Designing a minibinder against a DUF4351 domain-containing protein

The starting design is an 86-residue helical minibinder, and its target is a DUF4351 domain-containing protein from Alphaproteobacteria.

Target sequence: MDQLSDLKRSDNPFAIITLVHLTAKRTKNHPDERFQEKKNITRSLYKQGLSRQKIIDLYRFIDGILSLPEKLDALFWEDLSRFEESQKMPYVTSVERIGIRKGEQIGEAKILTRLLQRRFGIVPEWASEKIAKAEPSSLEEWADRVLDTPTLDEIFADKL

Starting design: GMKELYEYYQKFIENGGEISDELFDELLEKYTPSEIVRIVRVFYQFPLLERVFGGKYDEEDLFFQYLAHVMPDEYKEEYEEYKKNR

In silico complex, binder last:
């Protein structure tokens, strides 16, 4: 299915939401591919006749779901800035980047931390660090384990 | 169901976009930890979607549609029934 064609034609608010979630699943643990897909999806917003505020809001949604490692994230922001400059549409990169980020990941991390605190008391720093860096799917997986798994180490253990 | 989660979402918004200890305790009584993580994802994401699409769609309808999209095993069937009857 052609993603740009779907965005152009769709009156369904969920076309971009579906695309972003499917992309997140497909590119889990493939950050270079995710970078390219995030770039393509983000750039497509500028071709839809959307207002500045709608582009900002949709970008916040995309960015909250398609997370990138720190170095790639910085490169992505730089690439987006150059793209917006070339289009004379400095909508996203003209707002403070910290104000755009990541409310849902912070909320999910808080929930998992509260769950662990209830069961184990103090959450050690190594566990807090893993939670802070985690993809949303990892947070879900660890939450599935929290009630039934004997130790913190086993909750966070990689399972292939 | 979906209506109960929409009521919890409204409490989340009234609390300034945060999960209060009281709301957390209520969710924990009714949902598994994995469900709560996904529910909270919906709560944090939906205000952005409502700002983009809310002028075109009813807020409650949009919330139910997004909930069913994020949690289809749990809510897709309920949403399809709701959609037929609205």
């Amino acid at each position: 299915m052609d993603q740009l064609s779907d965005l152009k034609r769709s009156d369904n608010p969920f076309a971009i939401i579906t695309l972003v979630h499917l992309t997140a699943k497909r590119t889990k643990n493939h950050p270079d591919e995710r970078f390219q897909e995030k770039k393509n999806i983000t750039r497509s917003l500028y071709k839809q006749g959307l207002s500045r505020q709608k582009i900002i809001d949709l970008y916040r949604f995309i960015d909250g779901i398609l997370s990138l490692p720190e170095k790639l994230d910085a490169l992505f922001w730089e690439d987006l800035s150059r793209f917006e400059e070339s289009q004379k549409m400095p909508y996203v990169t003209s707002v403070e980047r910290i104000g755009i980020r990541k409310g849902e990941q912070i909320g999910e991390a808080k929930i998992l931390t509260r769950l662990l605190q209830r069961r184990f008391g103090i959450v050690p720093e190594w566990a807090s660090e893993k939670i802070a860096k985690a993809e949303p799917s990892s947070l879900e997986e660890w939450a599935d384990r929290v009630l039934d798994t004997p130790t913190l180490d086993e909750i966070f253990a990689d399972k292939l | 169901g979906m209506k109960e989660l929409y009521e919890y979402y409204q409490k989340f918004i009234e609390n300034g976009g945060e999960i209060s200890d009281e709301l957390f305790d209520e969710l924990l009584e009714k949902y598994t930890p994995s469900e709560i993580v996904r529910i909270v994802r919906v709560f944090y994401q939906f205000p952005l979607l409502e700002r983009v699409f809310g002028g075109k769609y009813d807020e409650e309808d949009l919330f139910f549609q997004y909930l069913a999209h994020v949690m289809p095993d749990e809510y897709k069937e309920e949403y399809e029934e709701y959609k037929k009857n609205r």

Binder helix 2 rests F24 against target I111, R114, L115 and R118, with D21 and D25 forming salt bridges to the two arginines. Helix 3 runs from target L147, past E140 and E108, to F61 and D57. Helix 4 lies over target F14, I17, T18 and H21.

All structures and binding outcomes here are computed, and none has been tested by experiment. Each mutant is made from, and compared with, the best design so far, called the template. Changes always refer to binder residues.

1. What does V52D do in helix 3? Prediction: The mutant is expected to be a weaker binder. V52 lies against target D57 and L58, and its backbone hydrogen-bonds to target K54. The mutant cannot be placed reliably, so its contacts are unknown. Aspartate probably suits neither the nonpolar leucine nor the like charge of D57. The starting design remains the template.

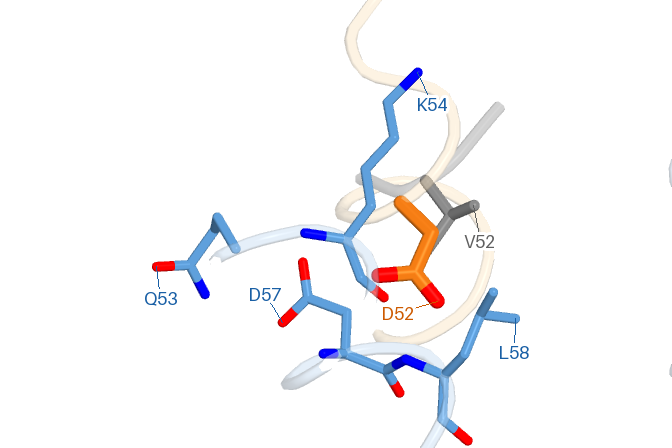
V52D laid onto the template's pose near target K54, D57 and L58, with the old side chain gray, the new one orange and target residues blue. Throughout, dashed lines are the polar contacts of just the one model drawn; some don't hold up in repeat predictions, and the text doesn't count them.

2. How does Y44R+H69F compare? Prediction: This pair is expected to give a stronger binder. In helix 3, Y44 lies along target G103, E104 and G107, whereas R44 hydrogen-bonds to the backbone of G103 and E104. In helix 4, F69 keeps the histidine's contacts with target F14 and T18 and adds I17 and H21. Binder Y66 also gains a hydrogen bond to target H21. Either the polar anchoring or the wider nonpolar cover could be responsible, and both changes enter the template.

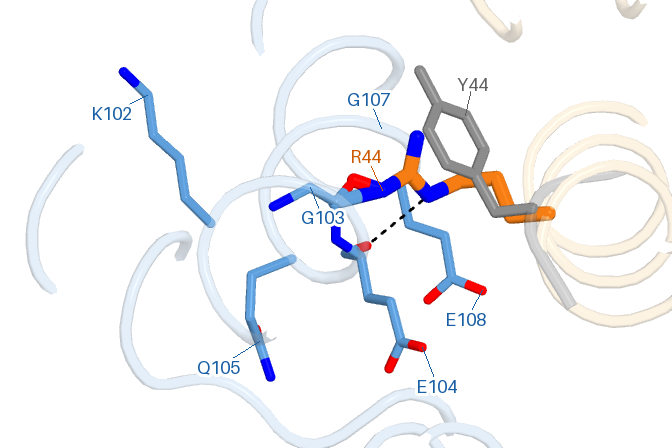
Y44R beside target G103, E104 and G107.

3. What follows from R44L? Prediction: A weaker binder is expected. Leucine still touches target E104 and G107 but cannot make arginine's hydrogen bonds to the backbone. Glycines leave a helix's backbone exposed, which may be why a polar side chain is useful here. R44 stays.

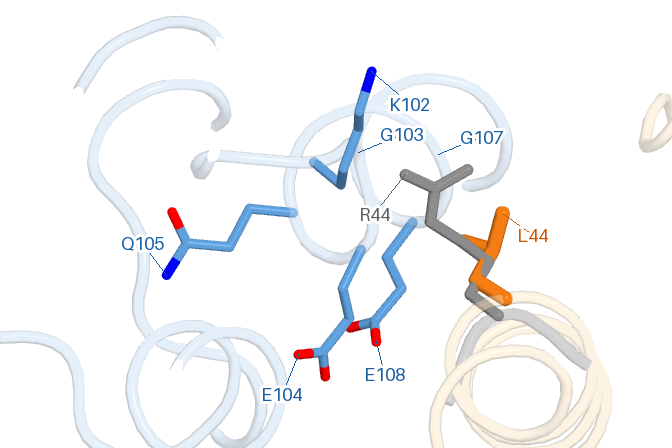
R44L beside target G103, E104 and G107.

4. What is the effect of V37L+V52Y, both in helix 3? Prediction: The mutant is expected to bind more weakly. In the template, V37 meets target L139 and E140, and V52 meets target K54 and L58. No dependable pose emerges with the larger side chains. Crowding is plausible at either site, and neither change is kept.

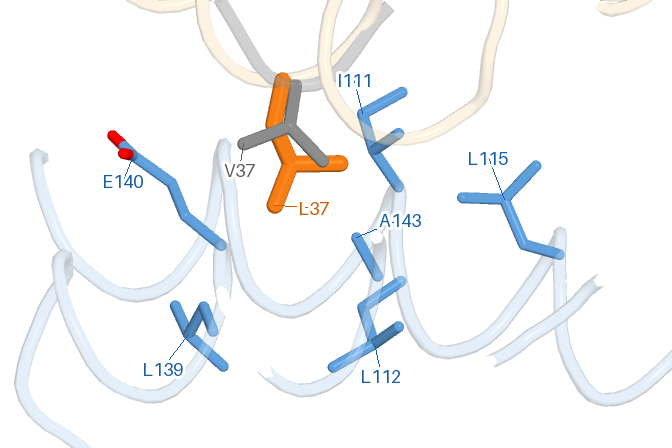
V37L near target L139, E140 and A143.

5. How does L49M fare? Prediction: It is expected to be a much weaker binder. L49, in helix 3, sits against target I17 and F61, while the mutant's position on the target is uncertain. Methionine is also nonpolar, but it is unbranched and more flexible, so this site seems to depend on shape as well as hydrophobicity. L49 is retained.

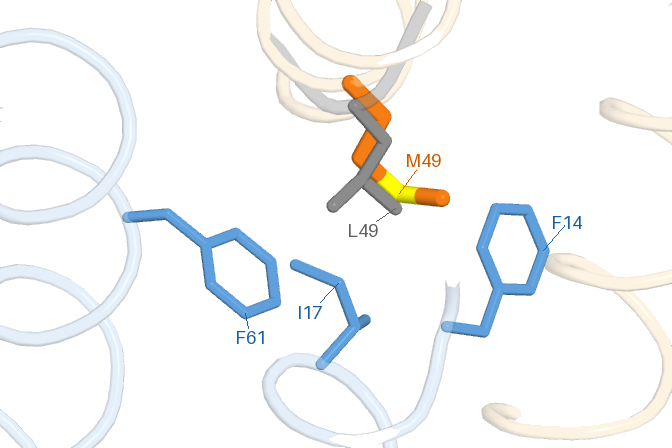
L49M among target F14, I17 and F61.

6. What happens with L48E+F53M in helix 3? Prediction: Binding is expected to be weaker. L48 touches target R60 and F61, but E48 keeps only F61 and forms no salt bridge with the arginine. F53 covers target P13 and I16, while M53 reaches only P13. Both substitutions give up packing, so either may be responsible, and the template stands.

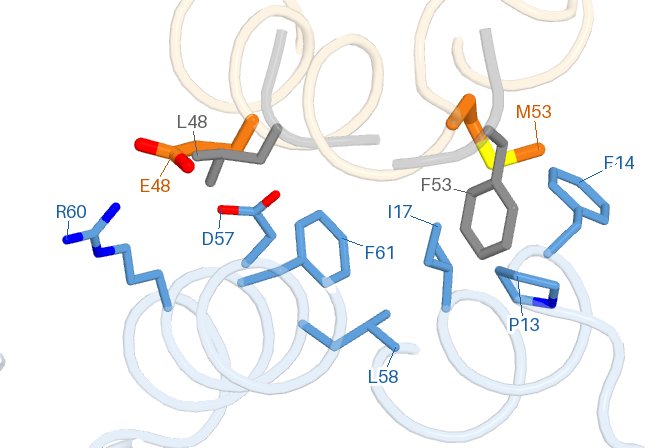
L48E+F53M with target P13, R60 and F61.

7. What does F53Y+Y66F, which adds one hydroxyl and removes another, do? Prediction: The expected result is a weaker binder. Y53 holds target P13 but loses I16. In helix 4, F66 still meets target I17 and F61, but gives up F14 and the tyrosine's hydrogen bond to H21. This pair alone cannot show which loss matters more, and neither change is adopted.

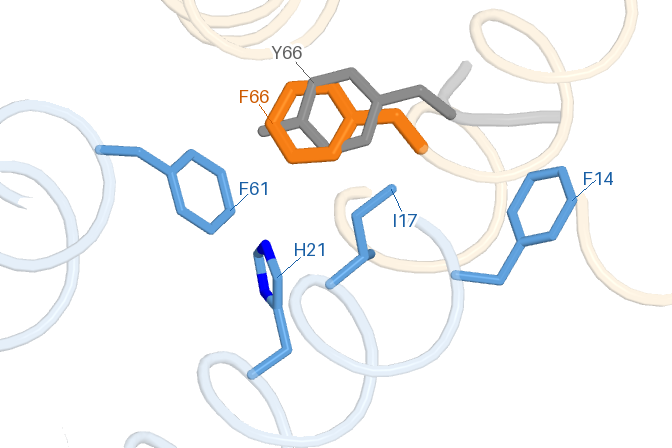
Y66F with target F14, I17, H21 and F61.

8. What about Y66F alone? Prediction: This too is expected to be a weaker binder. Y66 touches target F14, I17 and F61 and hydrogen-bonds to H21, whereas F66 here makes no lasting contact with the target. The hydroxyl likely helps hold the ring in place, and its removal could account for the previous result without any cost from F53Y. Y66 stays.

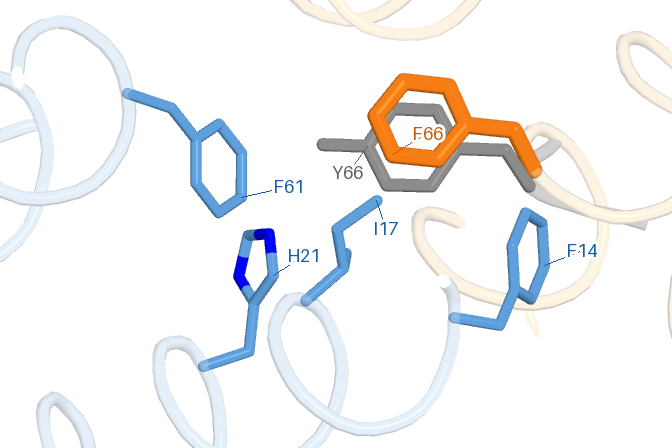
Y66F alone, near target F14, I17, H21 and F61.

9. How does L62F in helix 4 compare? Prediction: The mutant is expected to be a much stronger binder. L62 touches target P13 and F14, and phenylalanine keeps both while extending to I17. The larger, flat ring probably covers this nonpolar patch more completely. Binder V37 and V40 also pick up contacts with target E108 and G107, respectively. As the only change, L62F earns the credit and joins the template.

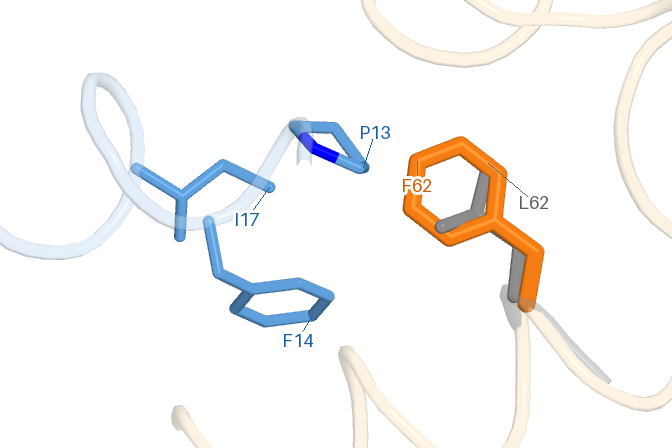
L62F against target P13, F14 and I17.

10. What comes of F24I+F53I? Prediction: A weaker binder is expected. F24, in helix 2, spans target I111, R114, L115 and R118, but I24 reaches only R114. Position 53 goes from touching target P13, I16 and L58 to P13 alone. Isoleucine seems too short to stand in for these rings, though the cost cannot be divided between them. Both phenylalanines remain.

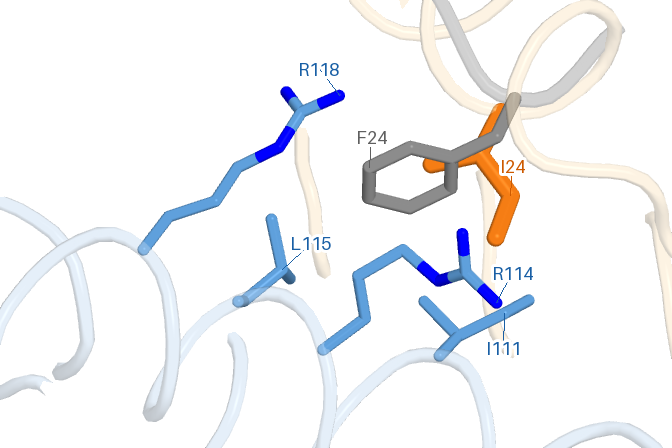
F24I near target I111, R114, L115 and R118.

11. And F24L+I36P? Prediction: Binding is expected to be about the same. L24 retains target I111 and R114, trading L115 and R118 for K110. In helix 3, P36 only grazes target I111, which I36 rests against. Salt bridges rearrange too: binder E18 loses target K110, while binder D21 and D25 gain target K110 and R114, respectively. These new pairings may offset the lost packing. The template is unchanged.

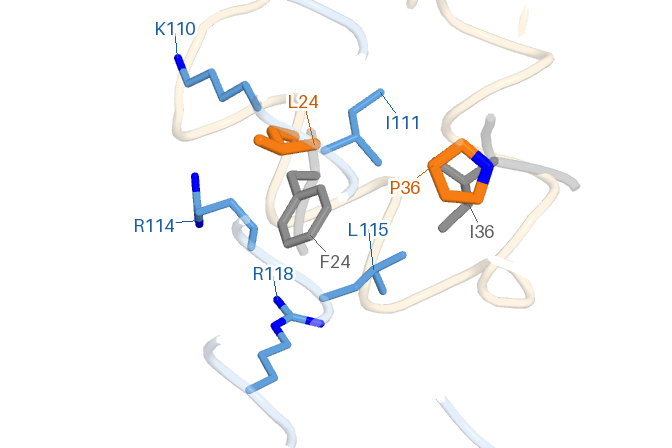
F24L+I36P near target K110, I111, R114, L115 and R118.

12. What does the charge reversal K3D in helix 1 do? Prediction: The mutant is expected to be an equally strong binder, or nearly so. Neither lysine nor aspartate makes a persistent contact with the target, so the charge here probably has little bearing on the interface. K3 is kept.

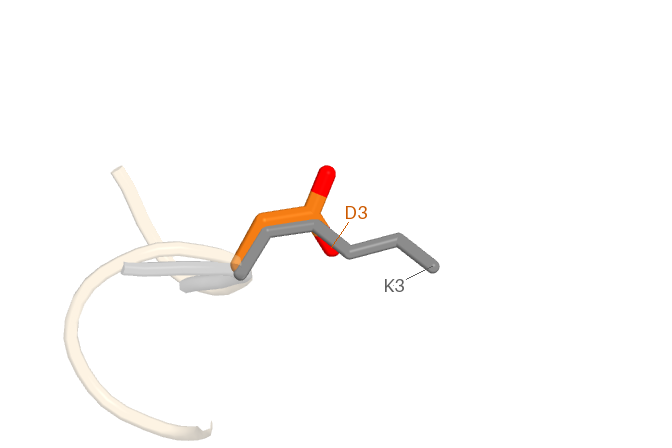
K3D, with no target residue close enough to be drawn.

13. How does Q45G+L48D fare in helix 3? Prediction: It is expected to be a far weaker binder. Q45 lies against target F61 and I65, and L48 against target R60 and F61. The mutant has no trustworthy pose. Glycine removes a side chain and tends to destabilize helices, while aspartate puts a charge beside an aromatic ring. Either could disrupt the cover over F61, and both are discarded.

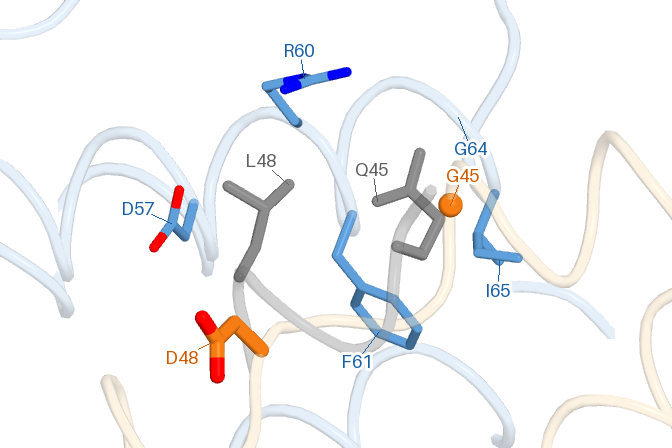
Q45G+L48D near target R60, F61 and I65.

14. What is the outcome of L49I+F53I? Prediction: Much weaker binding is expected. I49 touches target I17 and F61 just as leucine does, while I53 again keeps target P13 and loses I16 and L58. F53I was part of a milder setback in mutant 10, which hints that isoleucine's branching near the backbone fits poorly at 49. The contacts do not explain the size of the drop. Neither change is carried forward.

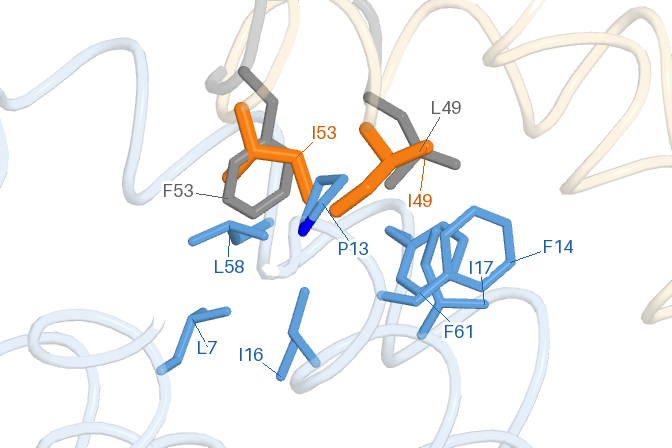
L49I+F53I among target P13, I16, I17, L58 and F61.

15. What does R44E+Q65E do? Prediction: The mutant is expected to be a comparable binder. In the current template, R44 makes a backbone hydrogen bond and a salt bridge with target E104. E44 instead hydrogen-bonds to the backbone of target G107, despite the like charge of nearby E108. In helix 4, E65 touches target F14 as glutamine does. Taken with R44L, this suggests that hydrogen bonding matters more than positive charge at 44, although Q65E could mask a cost. The template stays as it is.

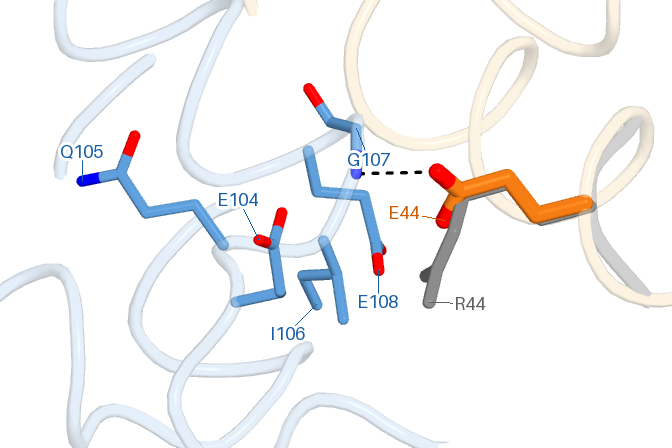
R44E beside target E104, G107 and E108.

16. How does V40I+L49D in helix 3 compare? Prediction: A far weaker binder is expected. V40 sits against target G107 and I111, and L49 against target I17 and F61, but the mutant cannot be positioned with any certainty. Burying aspartate between nonpolar residues is the likelier problem, given that L49M alone is so costly. The effect of V40I is unknown, and both changes are dropped.

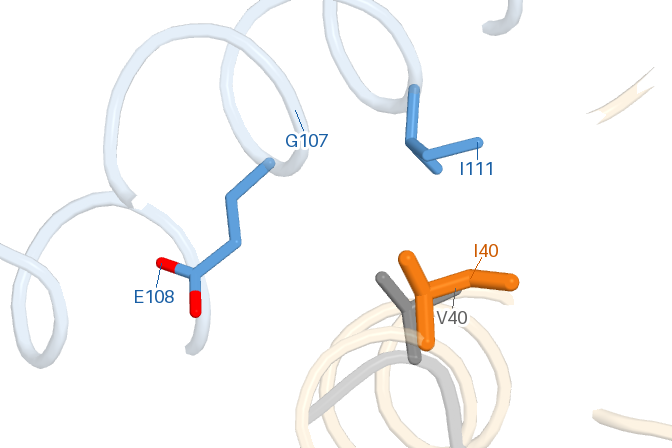
V40I near target G107, E108 and I111.

17. What results from L28V+P47S? Prediction: The mutant is expected to be a stronger binder. In helix 2, L28 touches target L115 and R118, while V28 keeps only R118. Position 47 has no stable target contact as either proline or serine. Elsewhere, binder S34 gains target A143 and R44 regains its hydrogen bond to the backbone of target G103, while a few packing contacts vanish. The contacts give no clear explanation. Removing a proline may relax helix 3, but neither change is tested alone. Both enter the template.

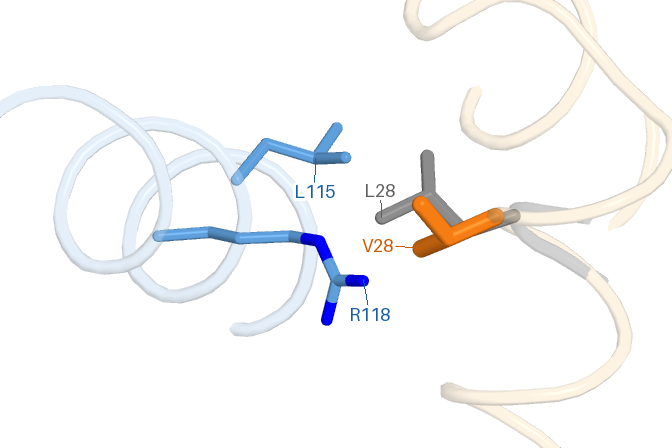
L28V near target L115 and R118.

18. What does R51T+F53R do in helix 3? Prediction: It is expected to make a much weaker binder. R51 forms a salt bridge with target D57, though it lies near the like-charged R60, and T51 offers D57 only a hydrogen bond. R53 scarcely reaches target P13 and loses I16, both of which F53 covers. Binder V52 also loses target K54 and D57. The missing ion pair and a charge on a nonpolar patch could both contribute, and neither change is kept.

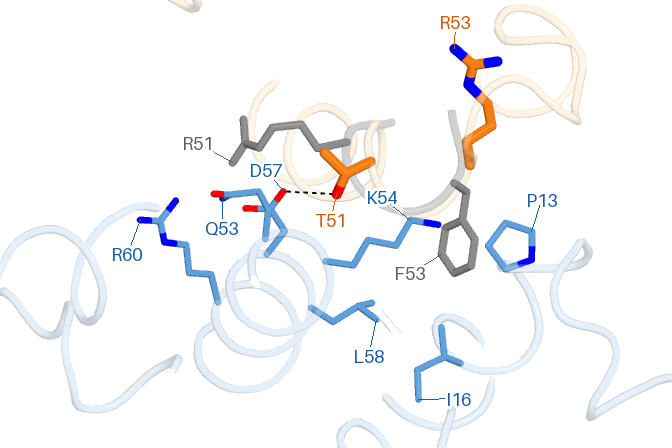
R51T+F53R with target P13, I16, D57 and R60.

The best design overall is mutant 17, which carries L28V+Y44R+P47S+L62F+H69F relative to the start. It is expected to be a much stronger binder than the starting design, and its interface is predicted with confidence.

Final design: GMKELYEYYQKFIENGGEISDELFDELVEKYTPSEIVRIVRVFRQFSLLERVFGGKYDEEDFFFQYLAFVMPDEYKEEYEEYKKNR

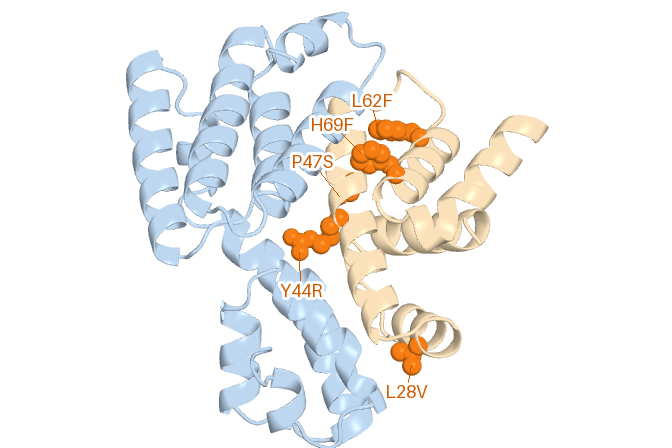
The final complex, with the target pale blue, the binder pale orange and side chains that differ from the start as orange spheres.

The predictions favor broad, well-fitted cover of the nonpolar surface around target P13, F14, I17 and F61. The clearest support is for phenylalanine at binder position 62, leucine at 49 and tyrosine at 66, whose hydroxyl reaches target H21. F69, F53, L48 and Q45 extend this cover, although their evidence comes only from paired changes. Next to them, the small nonpolar V52 meets target L58, and R51 pairs with target D57.

Along the target helix bearing G103, E104 and G107, the predictions favor a polar side chain at binder position 44 that can hydrogen-bond to the backbone. Position 24 appears to suit phenylalanine, or possibly leucine, against target I111, and V28 with S47 is favored as a pair. The final model also has complementary charges, none tested directly: binder E18, D21 and D25 face target K110, R114 and R118, while binder R38 and R41 meet the acidic patch of target E108 and E140.

The predictions argue against replacing L49, even with another nonpolar residue, and against removing the hydroxyl of Y66, putting leucine at 44 or putting aspartate at 52. With less certainty, they also disfavor acidic residues at 48, glycine at 45, bulkier side chains at 37 and 52, and any of the tested replacements for the ring of F53.